# Mutating a nanobody against a DUF1488 protein

The target is a DUF1488 domain-containing protein from Gammaproteobacteria.

Target sequence: MNQSIIFPDIQDWDEENQSITFPAQQSGALIECVMSIEELSRLAGKEIKEGDQALVIFSELRFDIEELAEELIEEEEYDSSNRIQIKVL

Starting nanobody, numbered sequentially: EVQLVESGGGLVQAGGSLRLSCAASGFTVSANYMGWYRQAPGKQRVVVASILKRGTQVYPDSVKGRFTISRDNAKNTVYLQMNSLKPEDTAVYYCAKQRLSKGGADHWGQGTQVTVSS

Predicted structure:
């Protein structure tokens, strides 16, 4: 049971992949979480076109996004690169 | 014992509206991700609305602007308001207690039929 997951207040925009990356920490290990601009737009209910806009909207929805990430980490839903891809649907 | 009971389905003309209800027991709706799915004949069951634990609503493009998911935590009930209905919305609608992995849901109701006629 992996109940001690924390999220440092750190995020970066990945221009190449059109996504936001942010870390989760579980038992001292860092886990990379990824949320595409497309998934963020779906969660926000509006189009997001630029990284600066994406970072602002990410900050507004951070608690929802972290809860999604926690469930994915608990279910061990890592991708082939050992990252957590956030999906809302 | 987890139970989900849908109601409110029926026959409606295109352009009309219906409101579906999902009474939940055995768990707290606000502590879970809840969703509505639909399954048309010969098709896979697909999500049409989700409500997150903090109340954020998520929709696929096919129903955005027409469907609204909501909940009443005091009644432990989830709703789907469906407006501007189209014949393509004809399906059995299922309430679900969602889980992100393994097909998207832990538990389903028995479904309620929605039929949209021309």

All structures and outcomes here are computed predictions, with nothing measured in a lab.

## Round 1: K102E

The starting nanobody is the first template, and its CDR3 residue K102 has no consistent target contact. Once K102E is introduced, the predicted interaction stays about the same, so the template is unchanged. The glutamate only grazes target E77, probably too little contact for the charge reversal to matter.

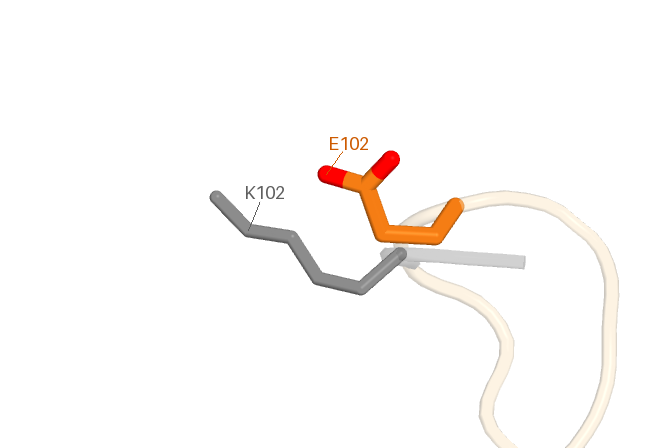
K102E, with the old side chain gray and the new one orange; target residues, blue in other close-ups, are too distant to draw. The close-ups each come from a single predicted structure, whose polar contacts are dashed; the description keeps to bonds found in a majority of the models.

## Round 2: S101E

Next door, S101 hydrogen-bonds to target E75 and rests against target E77. Under S101E, predicted binding is far worse. No reliable pose emerges, but repulsion from those two glutamates is a plausible cause.

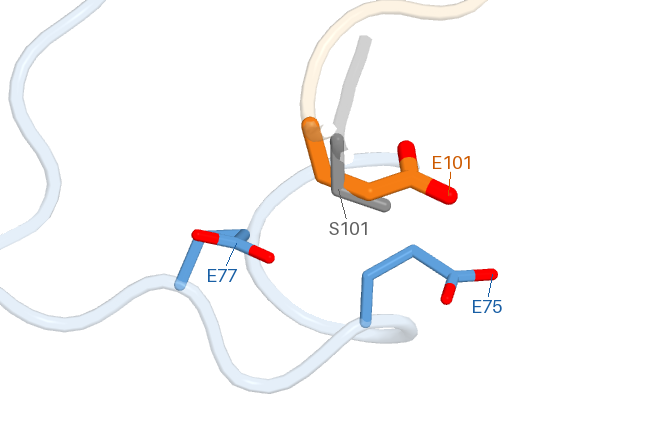
S101E with target E75 and E77.

## Round 3: K53Y

K53 in CDR2 forms a salt bridge with target E71. Swapped into the template, K53Y severely impairs modelled binding. The variant cannot be placed with confidence. A bulky, neutral ring presumably suits this acidic helix less than a flexible, positive lysine.

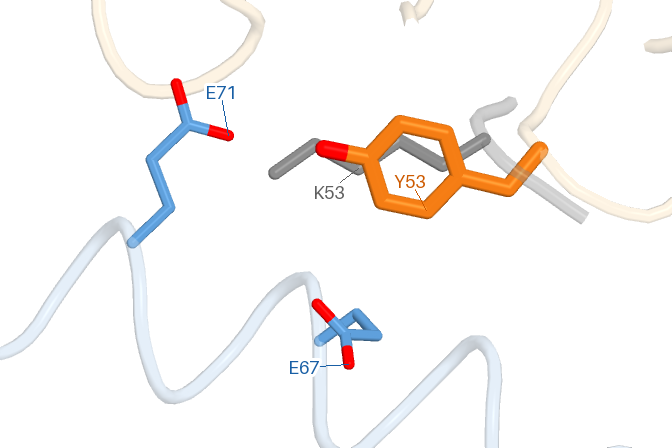
K53Y with target E67 and E71.

## Round 4: R54K

R54 in CDR2 lies against target F63, D64 and E67, forming a salt bridge with the last. R54K is likely a major setback, and the pose becomes uncertain. Since lysine keeps the charge, arginine's reach or its flat guanidinium group may be what counts.

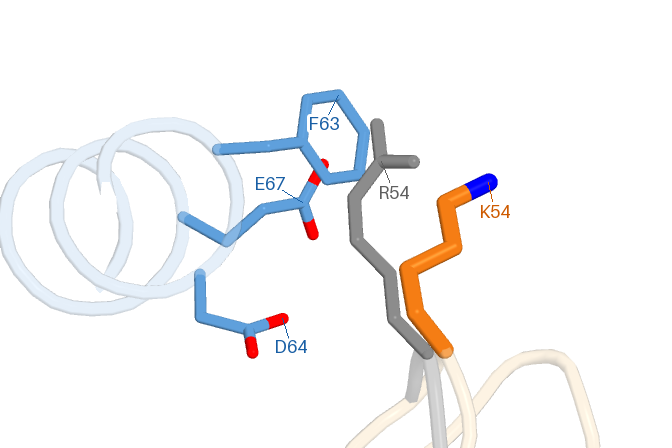
R54K with target F63, D64 and E67.

## Round 5: T56P

T56, also in CDR2, hydrogen-bonds to target D64. Once T56P is introduced, the computed interaction weakens. There is no dependable pose to inspect, though proline has neither a hydroxyl nor a backbone NH to offer the aspartate, and it may also distort the loop.

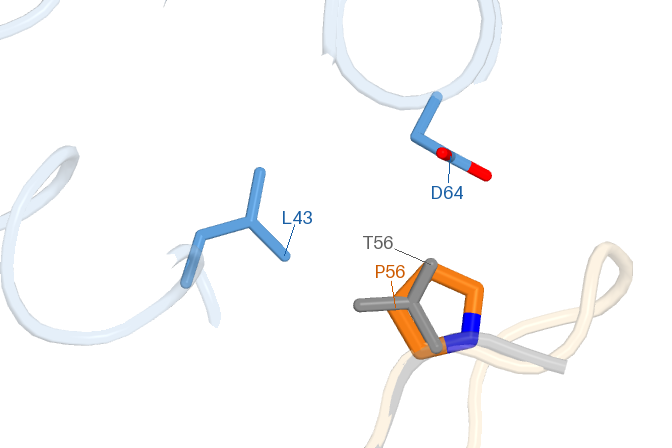
T56P with target L43 and D64.

## Round 6: Y33F+L52V

Y33 in CDR1 contacts target L68 and E71 and hydrogen-bonds to the backbone of target E67, while L52 in CDR2 touches target D64. Under Y33F+L52V, expected binding is much worse, with no trustworthy pose. One mutation removes a hydroxyl and the other shortens a side chain, and their effects cannot be separated.

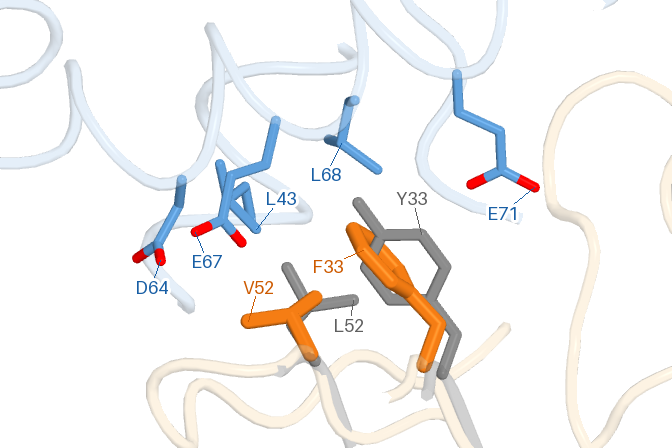
Y33F+L52V with target L43, D64, E67, L68 and E71.

## Round 7: S101A

This mutation removes the hydroxyl from the CDR3 serine that contacts target E75 and E77. Swapped into the template, S101A hardly alters predicted binding and is not kept. The alanine makes no persistent contact, suggesting that the serine's interactions are dispensable in this template.

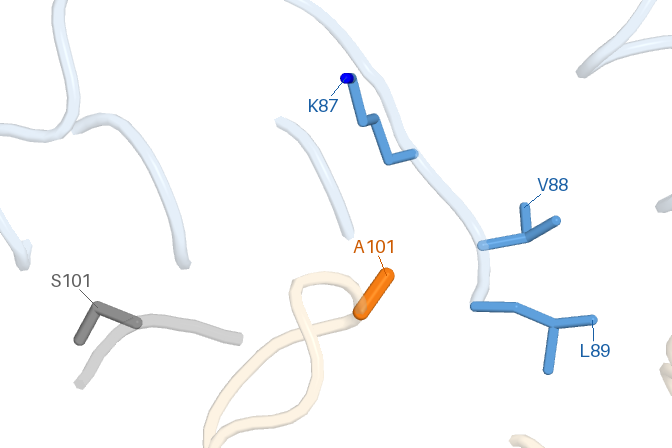
S101A, with the old binder overlaid on the new pose, and target K87, V88 and L89.

## Round 8: L100D+S101R

In CDR3, L100 leans on target L68, and S101 meets target E75 and E77. L100D+S101R is likely a large setback, leaving the pose unresolved. Putting a carboxylate at a hydrophobic contact could be costly, but so could crowding in an arginine, and neither is tested alone.

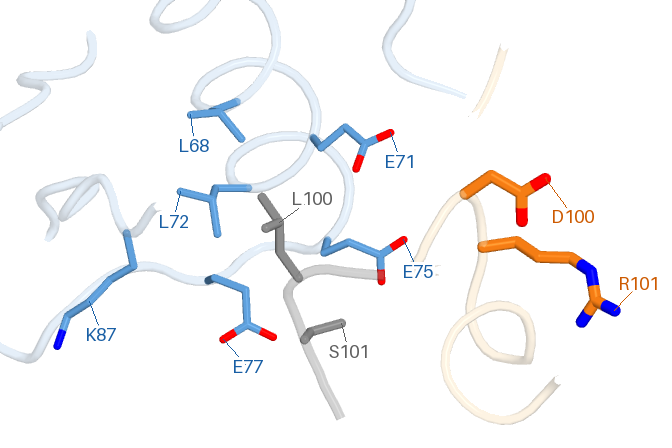
L100D+S101R overlaid on the earlier pose, with target L68, E71, L72, E75, E77 and K87.

## Round 9: Y33L

The CDR1 tyrosine touches target L68 and E71 and bonds to the backbone of target E67. Once Y33L is introduced, the predicted interaction strengthens, and this variant becomes the template.

L33 retains only the contact with target E71. Binder K53 now sits against target E67 with a backbone hydrogen bond, and binder L100 gains a backbone hydrogen bond to target E75. Meanwhile, binder R54 loses its packing against target E67, and binder R99 its salt bridge to target E75. The smaller side chain may let the neighboring loops settle more favorably.

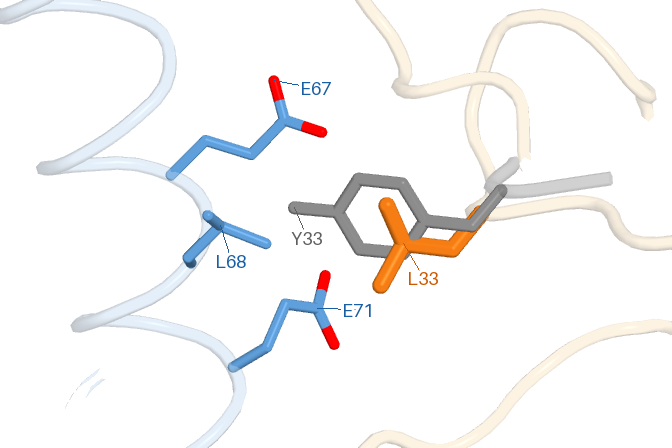
Y33L with target E67, L68 and E71.

## Round 10: S50F

S50 in CDR2 just brushes target V88 and L89. Under S50F, modelled binding is worse. The ring does press against target V88, but binder K64 loses a hydrogen bond to the backbone of target G45. The added bulk may nudge the surfaces apart.

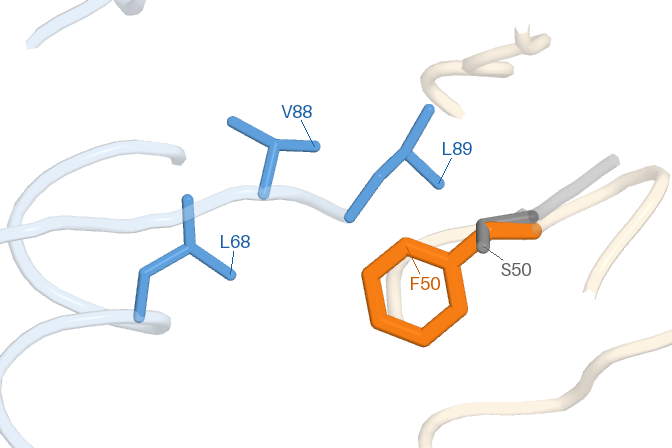
S50F with target L68, V88 and L89.

## Round 11: R54M

In the current template, binder R54 rests on target F63. Swapped in here, R54M impairs predicted binding. Methionine preserves that contact, so packing alone does not explain the drop. Together with R54K, this suggests a preference for the guanidinium group near the target's acidic D64 and E67.

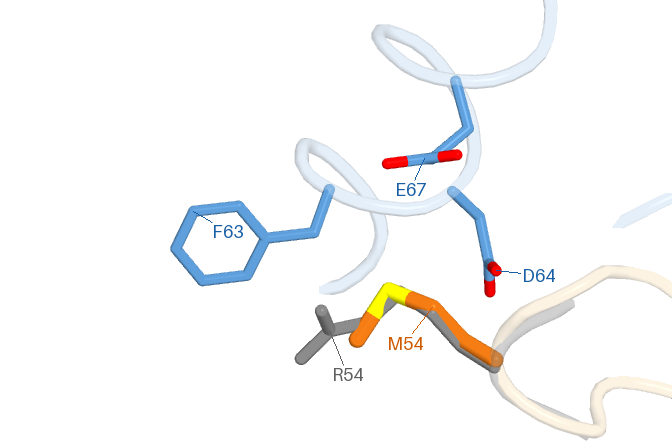
R54M with target F63, D64 and E67.

## Round 12: L52G

L52 in CDR2 now nestles against target D64 and L68. L52G is likely a severe setback, and no convincing pose remains. Glycine removes the whole side chain, which probably leaves a gap and loosens the loop.

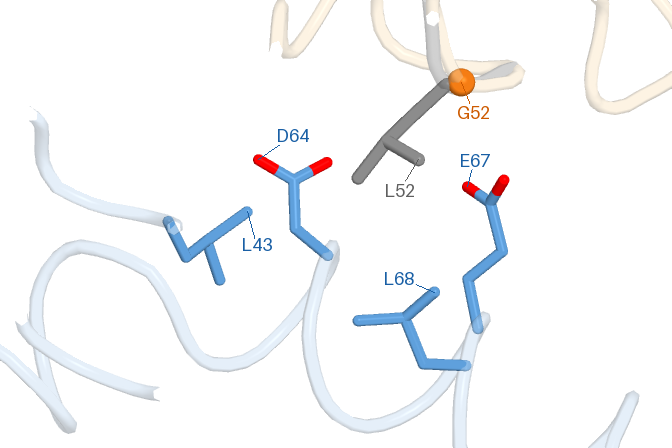
L52G overlaid on the earlier pose, with target L43, D64, E67 and L68.

## Round 13: L100I

Binder L100 contacts target L68 and L72 and makes backbone hydrogen bonds to target E75 and K87. Once L100I is introduced, the computed interaction weakens.

Isoleucine still reaches both leucines and adds target E71, where its backbone bonding also moves. Binder R99 regains its salt bridge, but binder L33 lets go of target E71, and binder K53 of target E67. Branching closer to the backbone may reposition CDR3 at the other loops' expense.

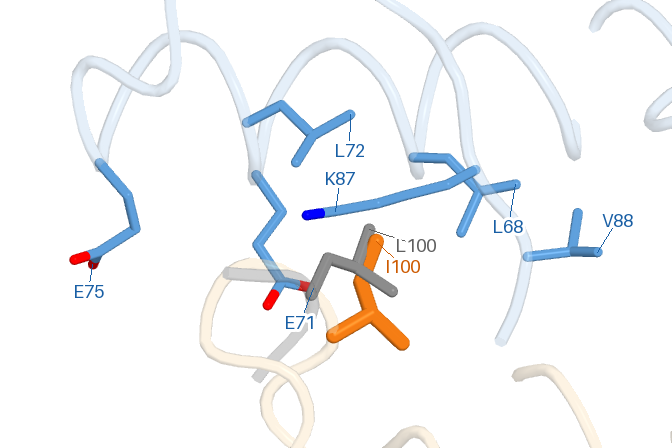
L100I with target L68, E71, L72, E75, K87 and V88.

## Round 14: G104P

G104 in CDR3 has no regular contact with the target. Under G104P, predicted binding is better, so the template now carries Y33L+G104P.

Proline makes no lasting contact either, but binder L52 picks up target E67, and binder L100 picks up target E71. Binder L33 loses its packing and K53 its salt bridge with that same glutamate, and binder K64 loses its bond to target G45. The benefit is probably indirect, with proline stiffening CDR3 in a useful shape.

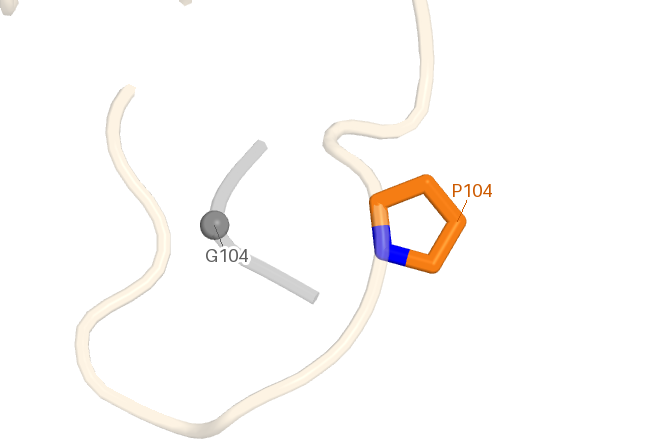
G104P, with the old binder overlaid on the new pose and no target residue near enough to draw.

## Round 15: L100Y

Binder L100 now lies across target L68, E71 and L72, with a backbone hydrogen bond to target E75. Swapped into the template, L100Y leaves expected binding essentially unchanged and is not adopted.

Tyrosine gives up target L68 but extends its packing to target E75, E77 and K87, and hydrogen-bonds to the backbone of target K87 and V88. Binder Q98 also bonds to the backbone of target V88, while binder S101 loses target E77. The gains and losses apparently cancel.

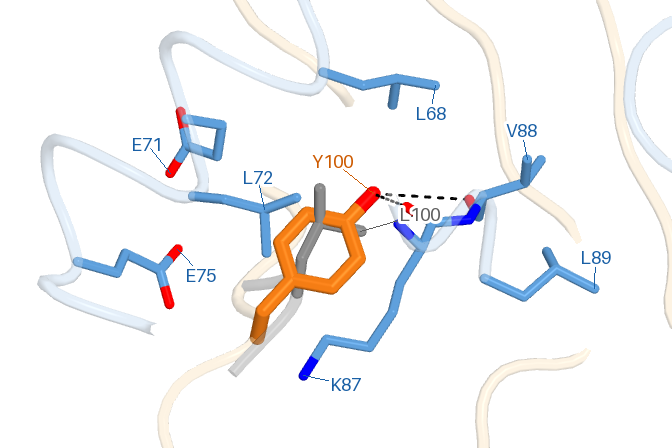
L100Y with target L68, E71, L72, E75, K87, V88 and L89.

## Round 16: S101A

Binder S101 now touches target E75 and E77, holding the former through both backbone and side-chain hydrogen bonds. Here, S101A is likely a setback.

Alanine keeps the backbone bond and the contact with target E77, and binder K102 gains a bond to the backbone of target E75, but the hydroxyl's bond is gone. The same mutation is neutral in round 7, so the serine seems to matter more in this template.

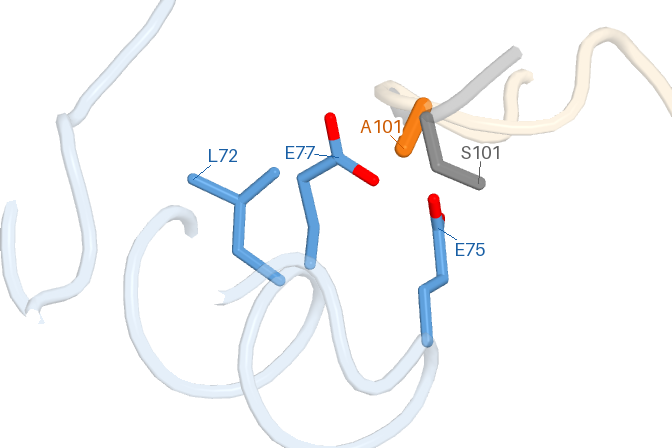
S101A with target L72, E75 and E77.

## Round 17: K102N

Binder K102 still has no stable partner on the target. Once K102N is introduced, the modelled interaction weakens.

Asparagine meets target L89, and the pose shifts. Binder R54, T56 and L100 gain interactions with target E67, D64 and E75, respectively. However, binder V58 leaves target R42, and binder L100 loses target L68 and its backbone bond to target E75. The shift probably costs more than it adds.

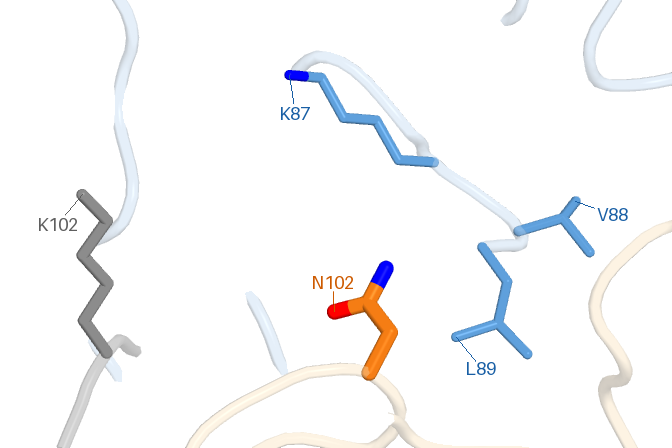
K102N, with the old binder overlaid on the new pose, and target K87, V88 and L89.

## Round 18: Q98R+K102E

In CDR3, Q98 only skims target E71, E75, V88 and L89, and K102 has no consistent contact. Under Q98R+K102E, predicted binding is far better, and both mutations are kept.

The contacts are essentially unchanged and do not explain the gain. Arginine might favor the nearby target glutamates, or the pair might stabilize CDR3. K102E alone is neutral in round 1, but that is a different template, so neither mutation can take sole credit.

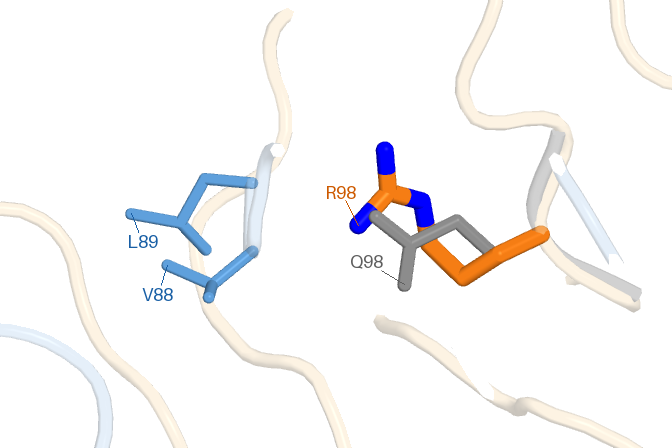
Q98R with target V88 and L89.

## What this target wants from a binder

The best design overall carries Y33L+Q98R+K102E+G104P. It is predicted to bind far better than the starting nanobody, with a confidently modelled interface.

Final sequence: EVQLVESGGGLVQAGGSLRLSCAASGFTVSANLMGWYRQAPGKQRVVVASILKRGTQVYPDSVKGRFTISRDNAKNTVYLQMNSLKPEDTAVYYCAKRRLSEGPADHWGQGTQVTVSS

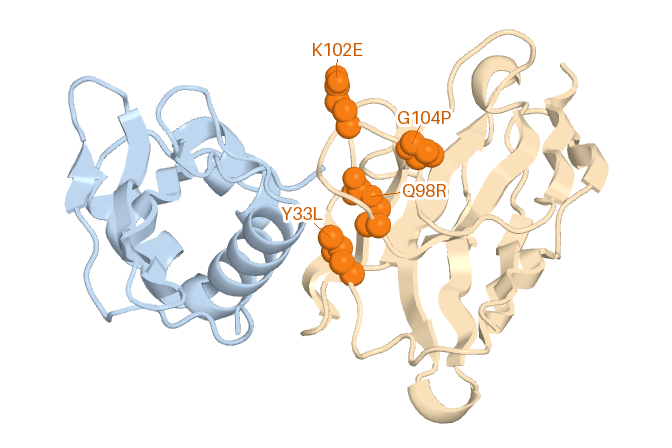
The final complex, with the target pale blue, the binder pale orange and the mutated side chains as orange spheres.

CDR2 and CDR3 carry most of the modelled interface, along the target's acidic helix from F63 to E75. Binder V47, V58 and P60 also gather around target L89, though no round tests them.

In CDR2, the predictions favor leucine at 52 against target D64, E67 and L68, lysine at 53, arginine specifically at 54, and threonine at 56 to hydrogen-bond with target D64. In CDR3, they favor leucine at 100 over target L68, E71 and L72, with tyrosine tolerated, and serine at 101 to bond with target E75. They also favor residues with little direct contact: leucine at binder position 33, proline at 104, and arginine at 98 together with glutamate at 102.

On the binder, the predictions argue against glycine at 52, aromatic bulk at 50 or 53, lysine or methionine at 54, proline at 56, isoleucine at 100, glutamate at 101 and asparagine at 102.